# Peptidase M41 domain-containing protein from Pseudonocardiaceae and a 65-residue minibinder

The target is a Peptidase M41 domain-containing protein from Pseudonocardiaceae.

Target sequence: MTSAQASMPARRDDPNEPGDNAMDRDLIRARIAHHECGHAVIARAVGLTVTRVKIRRNGGYVRLGEFHPEQADAELRFFYAGRHAEARLLTEHGYSRARALRITKTHASHDLKQVRSIVKWMQRHHDQRLNTRRAERDAARLVDSHWNAIARMAAGHC

Starting design: SEDEEEFRRLWREFQEARESGDDDKLFSAAMRLENWKAVFPSLLVPNPDLKAMMQEAEEFMKKLI

Here is the predicted structure of the unmutated complex.
Amino acid sequence: MTSAQASMPARRDDPNEPGDNAMDRDLIRARIAHHECGHAVIARAVGLTVTRVKIRRNGGYVRLGEFHPEQADAELRFFYAGRHAEARLLTEHGYSRARALRITKTHASHDLKQVRSIVKWMQRHHDQRLNTRRAERDAARLVDSHWNAIARMAAGHC
Amino acid sequence: SEDEEEFRRLWREFQEARESGDDDKLFSAAMRLENWKAVFPSLLVPNPDLKAMMQEAEEFMKKLI
């Protein structure tokens, strides 16, 4: 599992929005922490084994145990959870939901690549079509229902 | 480094999975190497052996999925 990564660039969703590239460094660190804690807390909620959590000033990651095909749906929810925890944090800092999702999109690129790999694997090797739209909605719902745990864990890393 | 030692362990697990014939284990091991690279890409630059191993795993993953 990857983080939003240490070298994540300042996000400019609209070239006429001058303030996005001046985002506070403390908020950028909080975004990283909430992204990884979203992964960690949701992994537990959906029954996945977490083998390592590492959160640093400039990046982090959450590592899962071995992939099992019967847990493929749970892993999709895990991979979507990081971005949605990060977006939820931004809405608490005054960003609209639409803007929060635009800002966090670039940080989710590796997570989305993992989702695509699992979808292709399950279709090709297990003849099972996974529903990614449902998995993403469920991940956002799980983030909301576990928000206090995510925020508490993230505060311990900020 | 501890992170380089982790890569070598993940690489060993990938090779063992290839020998086992268990495609789900192989997919899992390849994903773990890709995850490592996403976190530590700068560690490949001074280490051409790790870079070659990672390239092999990536080429294999393309054929696998």
């Amino acid at each position: 599992m990857t983080s939003a990564q240490a070298s994540m660039p300042a996000r400019r969703d609209d070239p006429n929005e001058p303030g996005d590239n001046a985002m506070d460094r403390d908020l950028i660190r909080a975004r990283i922490a909430h992204h990884e804690c979203g992964h960690a807390v949701i992994a537990r909620a959906v029954g996945l084994t977490v083998t390592r959590v590492k959160i640093r000033r400039n990046g982090g990651y959450v590592r899962l145990g071995e992939f099992h095909p019967e847990q493929a749906d749970a892993e999709l929810r895990f991979f979507y959870a990081g971005r949605h925890a990060e977006a939820r944090l931004l809405t608490e800092h005054g960003y609209s939901r639409a803007r929060a999702l635009r800002i966090t999109k670039t940080h989710a690129s590796h997570d989305l690549k993992q989702v695509r790999s699992i979808v292709k694997w399950m279709q090709r090797h297990h003849d099972q079509r996974l529903n990614t739209r449902r998995a993403e909605r469920d991940a956002a719902r799980l983030v909301d229902s576990h928000w206090n745990a995510i925020a508490r864990m993230a505060a311990g890393h900020c | 480094s501890e992170d380089e030692e982790e890569f070598r362990r993940l690489w060993r697990e990938f090779q063992e999975a290839r020998e086992s014939g268990d495609d789900d284990k192989l997919f899992s091991a390849a994903m773990r190497l890709e995850n490592w690279k996403a976190v530590f890409p700068s560690l490949l630059v001074p280490n051409p052996d790790l870079k070659a191993m990672m390239q092999e795993a990536e080429e294999f993953m393309k054929k696998l999925i």

The structures and binding outcomes described here were all computed by modelling; none was measured in an experiment.

1. The first candidate joined R9E on helix 1 to F27Y on helix 2, with the starting design as the parent. Predicted affinity was about the same, and the parent stayed. The binder's Arg9 had sat near the target's Arg63, like charge facing like charge; Glu9 removed that clash but made no lasting contact of its own. Phe27 had packed against the target's Phe67, Ser117, Ile118 and Trp121. Tyr27 kept Phe67 and Trp121, and exchanged the rest of its packing for hydrogen bonds to Ser117 and to the backbone of Ser117 and Ile118. The new polar contacts may simply have offset the lost packing, though the paired changes cannot be separated.

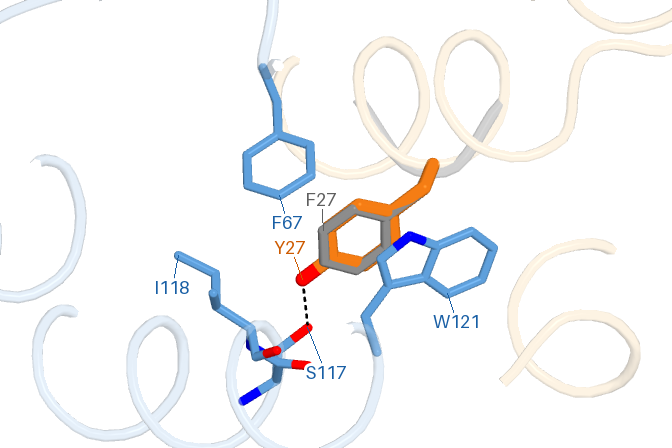
F27Y beside target residues Phe67, Ser117, Ile118 and Trp121, with the old side chain in gray, the new one in orange and the target in blue. Here and below, any dashes link polar atoms that lie close in one sampled model; the text counts only contacts that most of the models share.

2. D23S altered a residue on helix 2 of the binder. The change left predicted binding roughly where it was, and it was not carried forward. Asp23 had rested against the target's Trp121, and the smaller, uncharged Ser23 did the same. The negative charge therefore seems to have contributed little here.

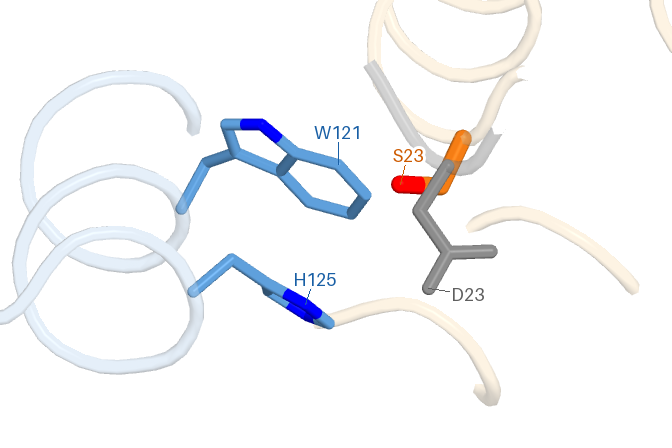
D23S beside target residues Trp121 and His125.

3. D23E + R32N made two changes on helix 2. Again no real difference in affinity was predicted, and the parent was kept. Glu23 still lay against the target's Trp121 and added a hydrogen bond to His125. Arg32 had only brushed the target's Glu66, while Asn32 only grazed Leu64. The extra hydrogen bond brought no visible gain, and the contacts do not say why.

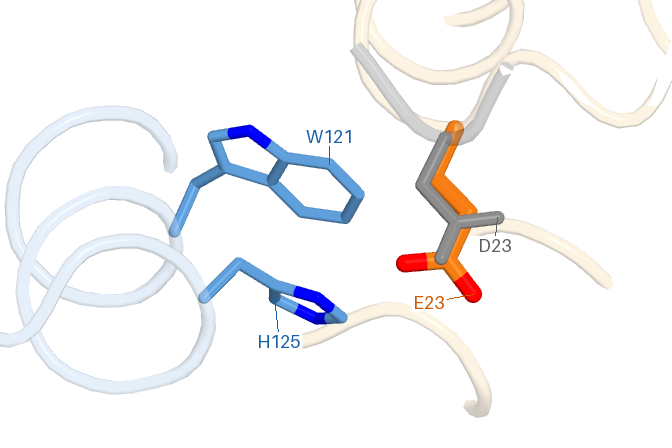
D23E beside target residues Trp121 and His125.

4. D24L + I65L combined a change on helix 2 with one at the binder's C-terminal end. Predicted affinity increased, and this candidate became the new parent, carrying both changes. Asp24 had packed on the target's Pro69 and hydrogen-bonded to Trp121 and His126. Leu24 gave up those hydrogen bonds and packed on Phe67, Pro69 and Trp121 instead. Leu65 kept the contacts of Ile65 with Ser117, Lys120 and Trp121, but lost a backbone hydrogen bond to Arg124. A greasy side chain probably suits the largely apolar surface around residue 24 better than a charged one, but the two changes came together and the share of each is unknown.

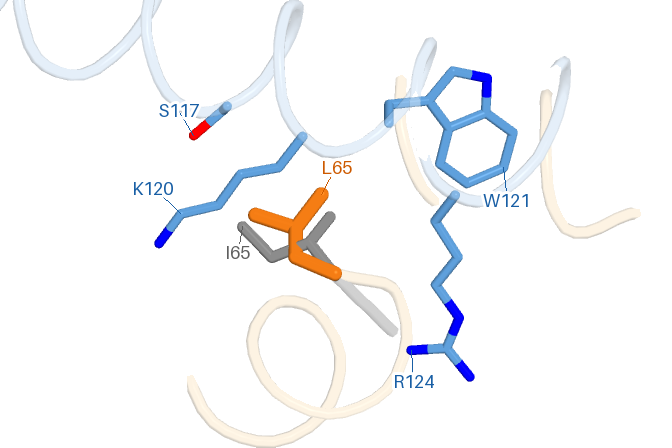
I65L beside target residues Ser117, Lys120, Trp121 and Arg124.

5. V39A shortened a side chain near the end of helix 2. It was predicted to strengthen binding, so Ala39 joined Leu24 and Leu65 in the parent. Val39 had packed on the target's Tyr61. Ala39 still did, and its backbone now hydrogen-bonded to Arg56. Around it, the binder's Glu6 and Trp36 came to pack on Tyr61, and Asn35 gained a hydrogen bond to the backbone of Val62. The likely reason is size: a smaller residue seems to let its neighbors settle closer to the target.

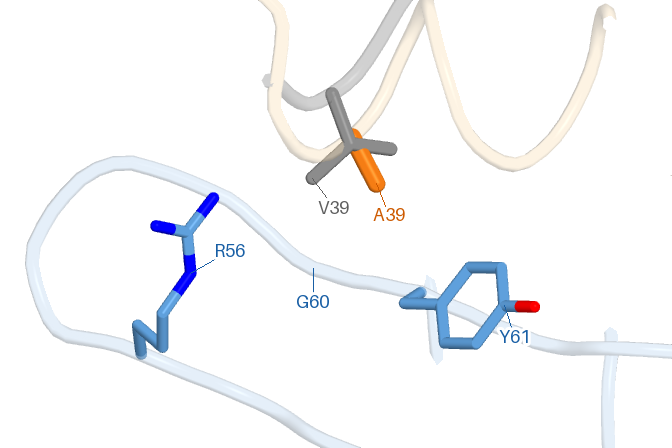
V39A beside target residues Arg56, Gly60 and Tyr61.

6. E6D, on helix 1, shortened an acidic side chain by one carbon. The model saw no meaningful change in affinity, and Glu6 was retained in the parent. Glu6 formed salt bridges with the target's Arg52 and Arg63, and both packed on and hydrogen-bonded to Tyr61. Asp6 preserved the salt bridges and the hydrogen bond but not the packing. Some neighboring contacts also disappeared, among them those of Asn35 with Val62 and Trp36 with Tyr61. Keeping the negative charge opposite two arginines may be what held the result level.

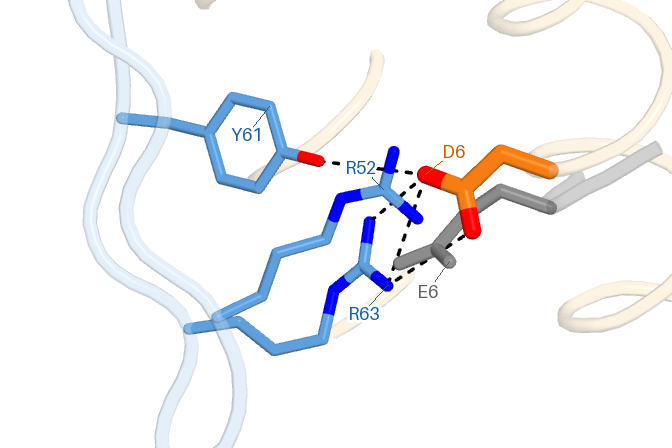
E6D beside target residues Arg52, Tyr61 and Arg63.

7. D23K reversed the charge at position 23 of helix 2. Predicted binding hardly moved, and Asp23 remained. Lys23 lay against the target's Trp121 just as Asp23 had. With serine, glutamate and lysine all giving similar outcomes, this position appears indifferent to charge.

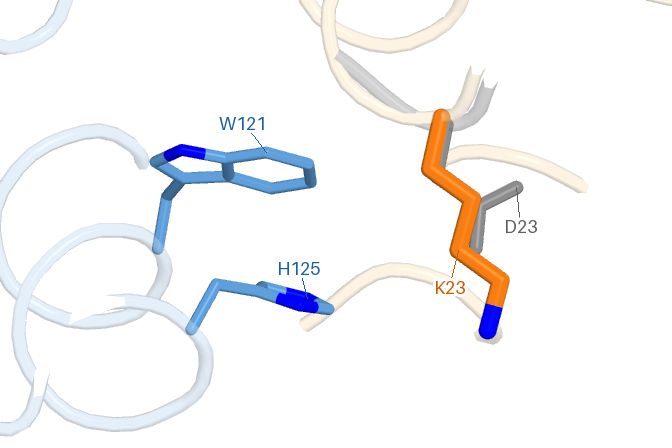
D23K beside target residues Trp121 and His125.

8. L10H put a polar ring in place of an apolar side chain on helix 1. The change was predicted to weaken binding, and it was dropped. Leu10 had made only loose contact with the target's Tyr61 and Arg63, whereas His10 packed on Arg63. Meanwhile the binder's Glu6 lost its salt bridge with Arg63 and gained one with Lys54. A histidine, which can carry positive charge, may be a poor neighbor for an arginine, but the contacts alone do not settle the matter.

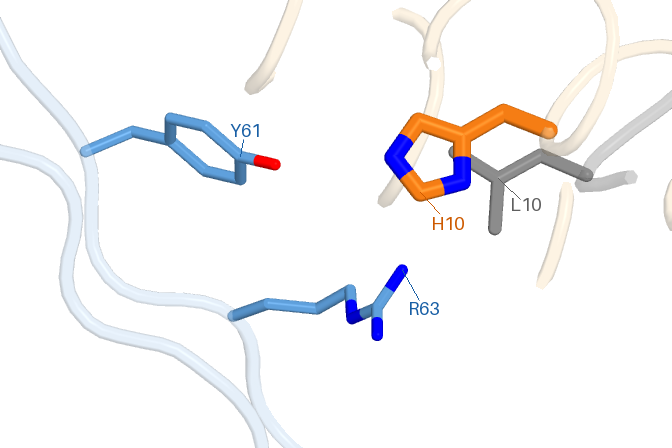
L10H beside target residues Tyr61 and Arg63.

9. D3V + F40I paired a change on helix 1 with one in the loop after helix 2. Predicted affinity decreased sharply, by a large margin, and the parent stood. Asp3 had formed a salt bridge with the target's Lys54; Val3 merely touched the edge of Arg56. Phe40 had packed on Arg56 and Tyr61, and Ile40 held no steady contact. Losing a charge pair and an aromatic contact together plausibly explains the fall, but nothing here shows which loss mattered more.

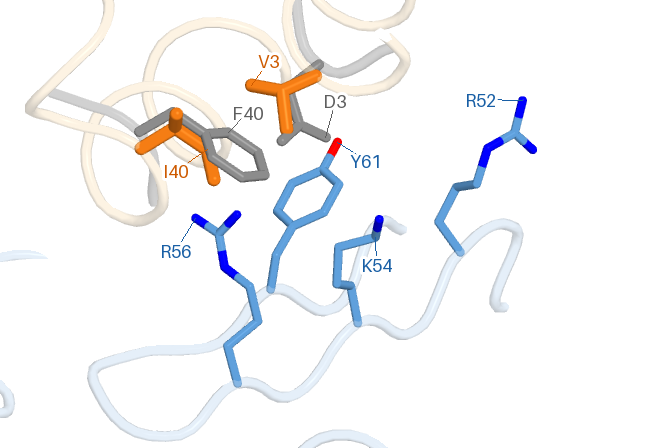
D3V and F40I beside target residues Arg52, Lys54, Arg56 and Tyr61.

10. E2Q neutralized an acidic residue near the start of helix 1. Binding was predicted to be about as strong as before, and Glu2 stayed. Glu2 had formed a salt bridge with the target's Arg52, while the uncharged Gln2 scarcely reached it. This charge pair seems dispensable, perhaps because Glu6 also engages Arg52.

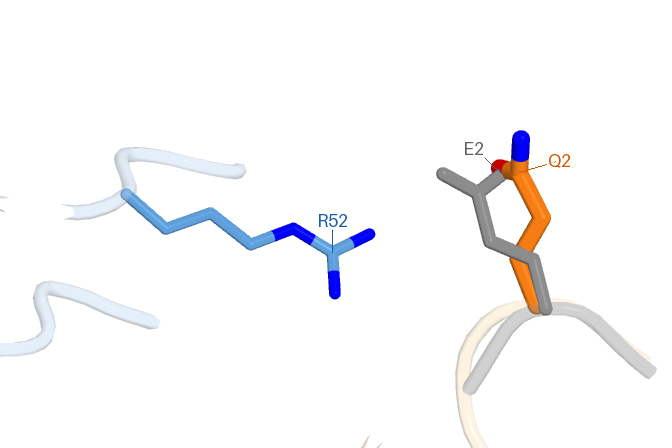
E2Q beside target residue Arg52.

11. W36Y + L65Q altered helix 2 and the C-terminal end together. The candidate was predicted to bind less well than the parent, which was kept. Tyr36 still packed on the target's Tyr61 and added a hydrogen bond to Lys54. Gln65 hydrogen-bonded to Ser117 and packed on Ser117 and Lys120, but no longer on Trp121. Elsewhere, Glu6 lost its contacts with Tyr61. Replacing an apolar side chain with a polar one beside a tryptophan may have been costly, though the change at Trp36 could equally have contributed.

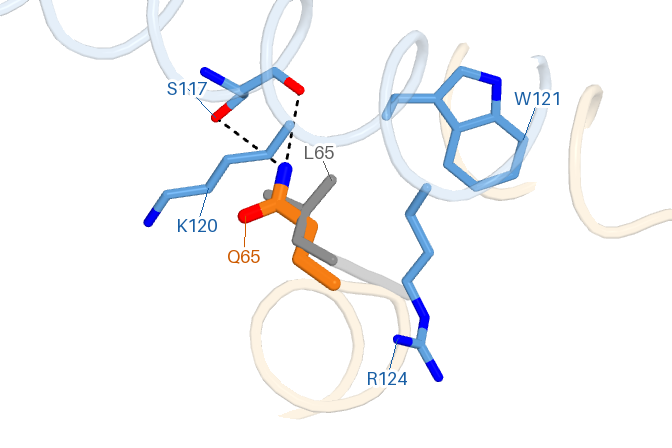
L65Q beside target residues Ser117, Lys120, Trp121 and Arg124.

12. M31A cut back a long apolar side chain on helix 2. It made little difference to predicted affinity, and Met31 was left in place. Met31 had packed on the target's Phe79 and Ile118, contacts that Ala31 lost. The hydrogen bond from the backbone of residue 31 to Gln114 survived. That packing apparently added little to the prediction.

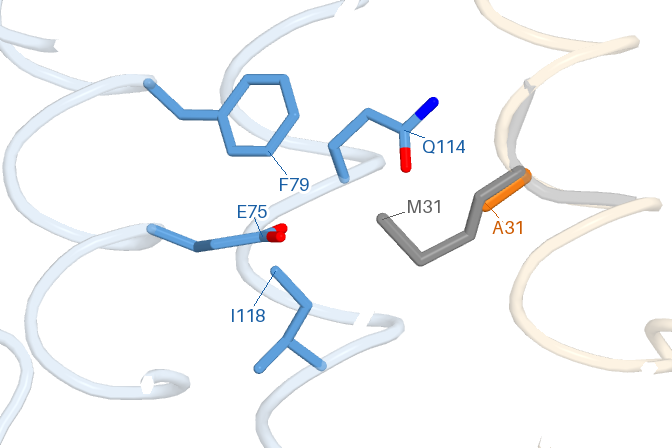
M31A beside target residues Glu75, Phe79, Gln114 and Ile118.

13. E2Q + E34Q neutralized one acidic residue on helix 1 and another on helix 2. The prediction stayed level, and neither change was adopted. Gln2 lost the salt bridge with the target's Arg52 and held nothing steady in return. At position 34, both glutamate and glutamine sat at the fringe of His110, Lys113 and Gln114. A residue so loosely engaged would be expected to matter little.

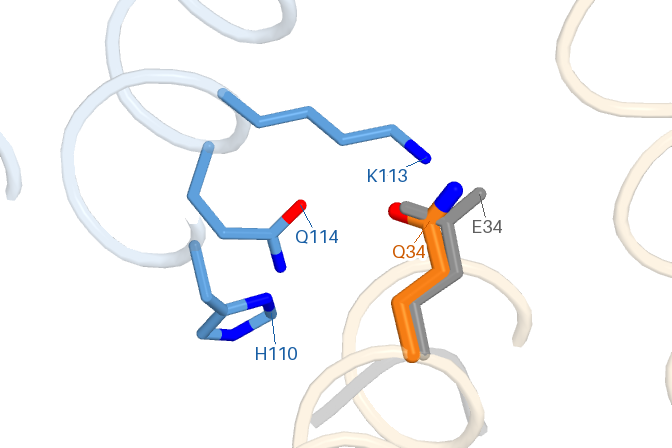
E34Q beside target residues His110, Lys113 and Gln114.

14. N35E + A38H changed two residues on helix 2. Predicted affinity was much the same, and the parent was unchanged. Asn35 had hydrogen-bonded to the target's His110 and to the backbone of Val62. Glu35 instead packed on Phe79 and Gln114, with a hydrogen bond to Gln114. His38 packed on His110, as Ala38 had. One set of polar contacts may have stood in for another at position 35, but the pairing leaves this uncertain.

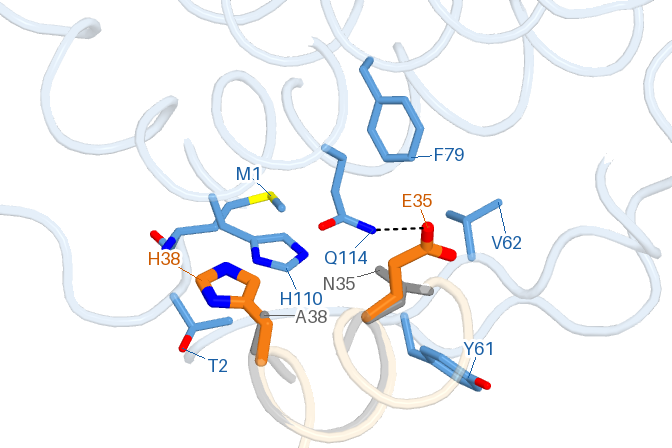
N35E and A38H beside target residues Met1, Thr2, Tyr61, Val62, Phe79, His110 and Gln114.

15. E34Q + A38H brought together two changes on helix 2. The outcome was again close to the parent's, which was retained. Gln34 stayed at the margin of the target's His110, Lys113 and Gln114, and His38 packed on His110 much as Ala38 did. Farther away, Glu6 lost its salt bridge with Arg52 while Glu13 gained one with Arg63. That exchange of one acid-arginine pair for another may have balanced out.

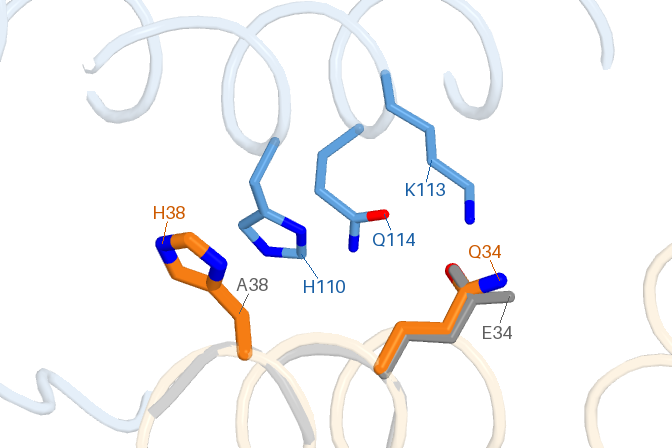
E34Q and A38H beside target residues His110, Lys113 and Gln114.

16. E2Q + A38H joined a change on helix 1 to one on helix 2. No clear shift in binding was predicted, and the parent remained. Gln2 packed on the target's Arg52 without the salt bridge of Glu2, and His38 kept the contact with His110. Nearby, Lys25 formed a salt bridge with Glu66. Neither changed position seems to depend on one exact side chain.

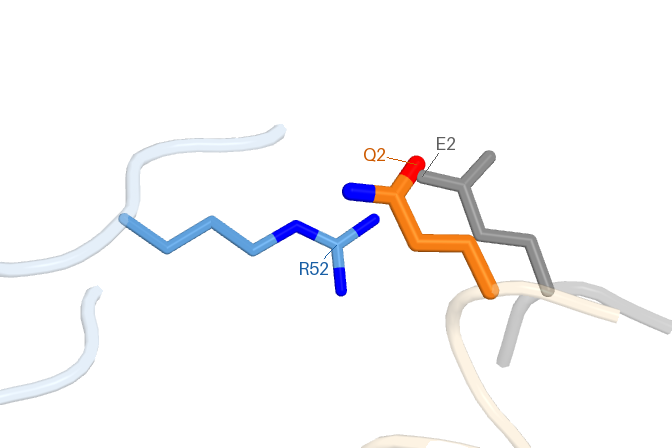
E2Q beside target residue Arg52.

17. E2L + L10A changed two residues on helix 1. Predicted affinity decreased, and both changes were set aside. Leu2 lost the salt bridge with the target's Arg52 and Ala10 lost the loose contact with Tyr61 and Arg63. Glu6 and Trp36 also stopped packing on Tyr61. Since losing the charge of Glu2 had been tolerated with glutamine, the apolar Leu2 or the smaller Ala10 may be at fault; the pair does not show which.

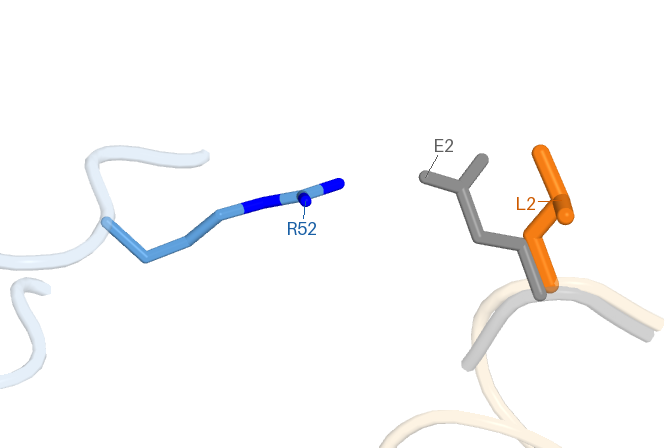
E2L beside target residue Arg52.

18. N35F placed an aromatic ring on helix 2 where a polar side chain had been. The change was predicted to weaken binding, and Asn35 was kept. Phe35 packed on the target's Tyr61, Val62, Phe79 and Gln114, but the hydrogen bonds of Asn35 to His110 and to the backbone of Val62 were gone. Phe40 also lost its packing on Arg56. Added apolar contact evidently did not make up for the change, perhaps because this spot favors a polar side chain.

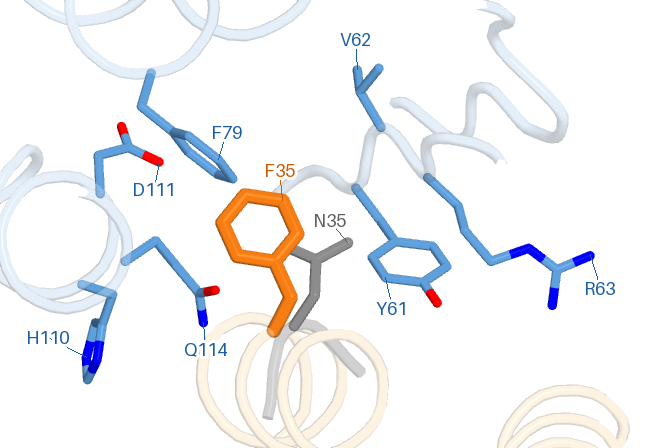
N35F beside target residues Tyr61, Val62, Arg63, Phe79, His110, Asp111 and Gln114.

The overall best was therefore the parent that emerged from V39A, carrying D24L, I65L and V39A. Its predicted affinity was far higher than that of the starting design.

Final design: SEDEEEFRRLWREFQEARESGDDLKLFSAAMRLENWKAAFPSLLVPNPDLKAMMQEAEEFMKKLL

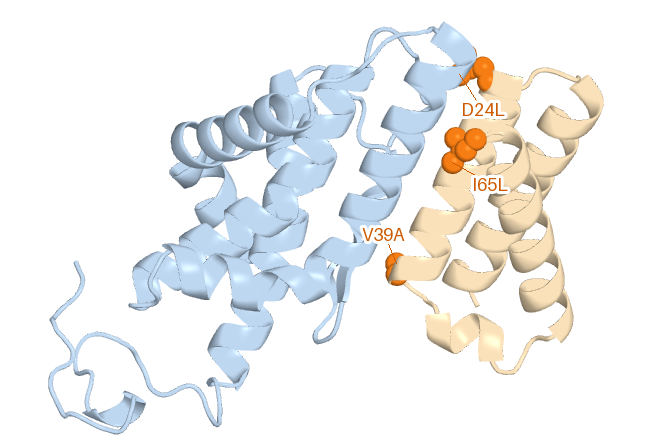
The whole final complex, with the target in pale blue, the binder in pale orange and the side chains that differ from the start as orange spheres.

What this target wants from a binder, as far as these predictions go, is a mixture of apolar packing and well-placed negative charge. Around the target's Phe67, Pro69 and Trp121, they favor apolar side chains: leucine at binder positions 24 and 65, supported by an aromatic residue at 27. Leucine's benefit was seen only with both positions changed together, and the loss with Gln65 came alongside W36Y.

Opposite the target's basic strand residues, Arg52, Lys54 and Arg63, acidic side chains at binder positions 3 and 6 fit the local charge. Aspartate served as well as glutamate at 6. Position 2 tolerated glutamine, so not every charge pair carries equal weight. Near Tyr61, the predictions favor a small residue at 39, where alanine outdid valine, and they are consistent with keeping Phe40 and leucine at 10. A polar residue suits position 35, while positions 23, 34 and 38 accepted the substitutions tried.

The patterns to avoid are histidine at 10, phenylalanine at 35, and the joint loss of Asp3 and Phe40, which had the heaviest predicted cost. More contacts did not always mean stronger predicted binding; the kind of side chain, and what its neighbors could still reach, appeared to matter as well.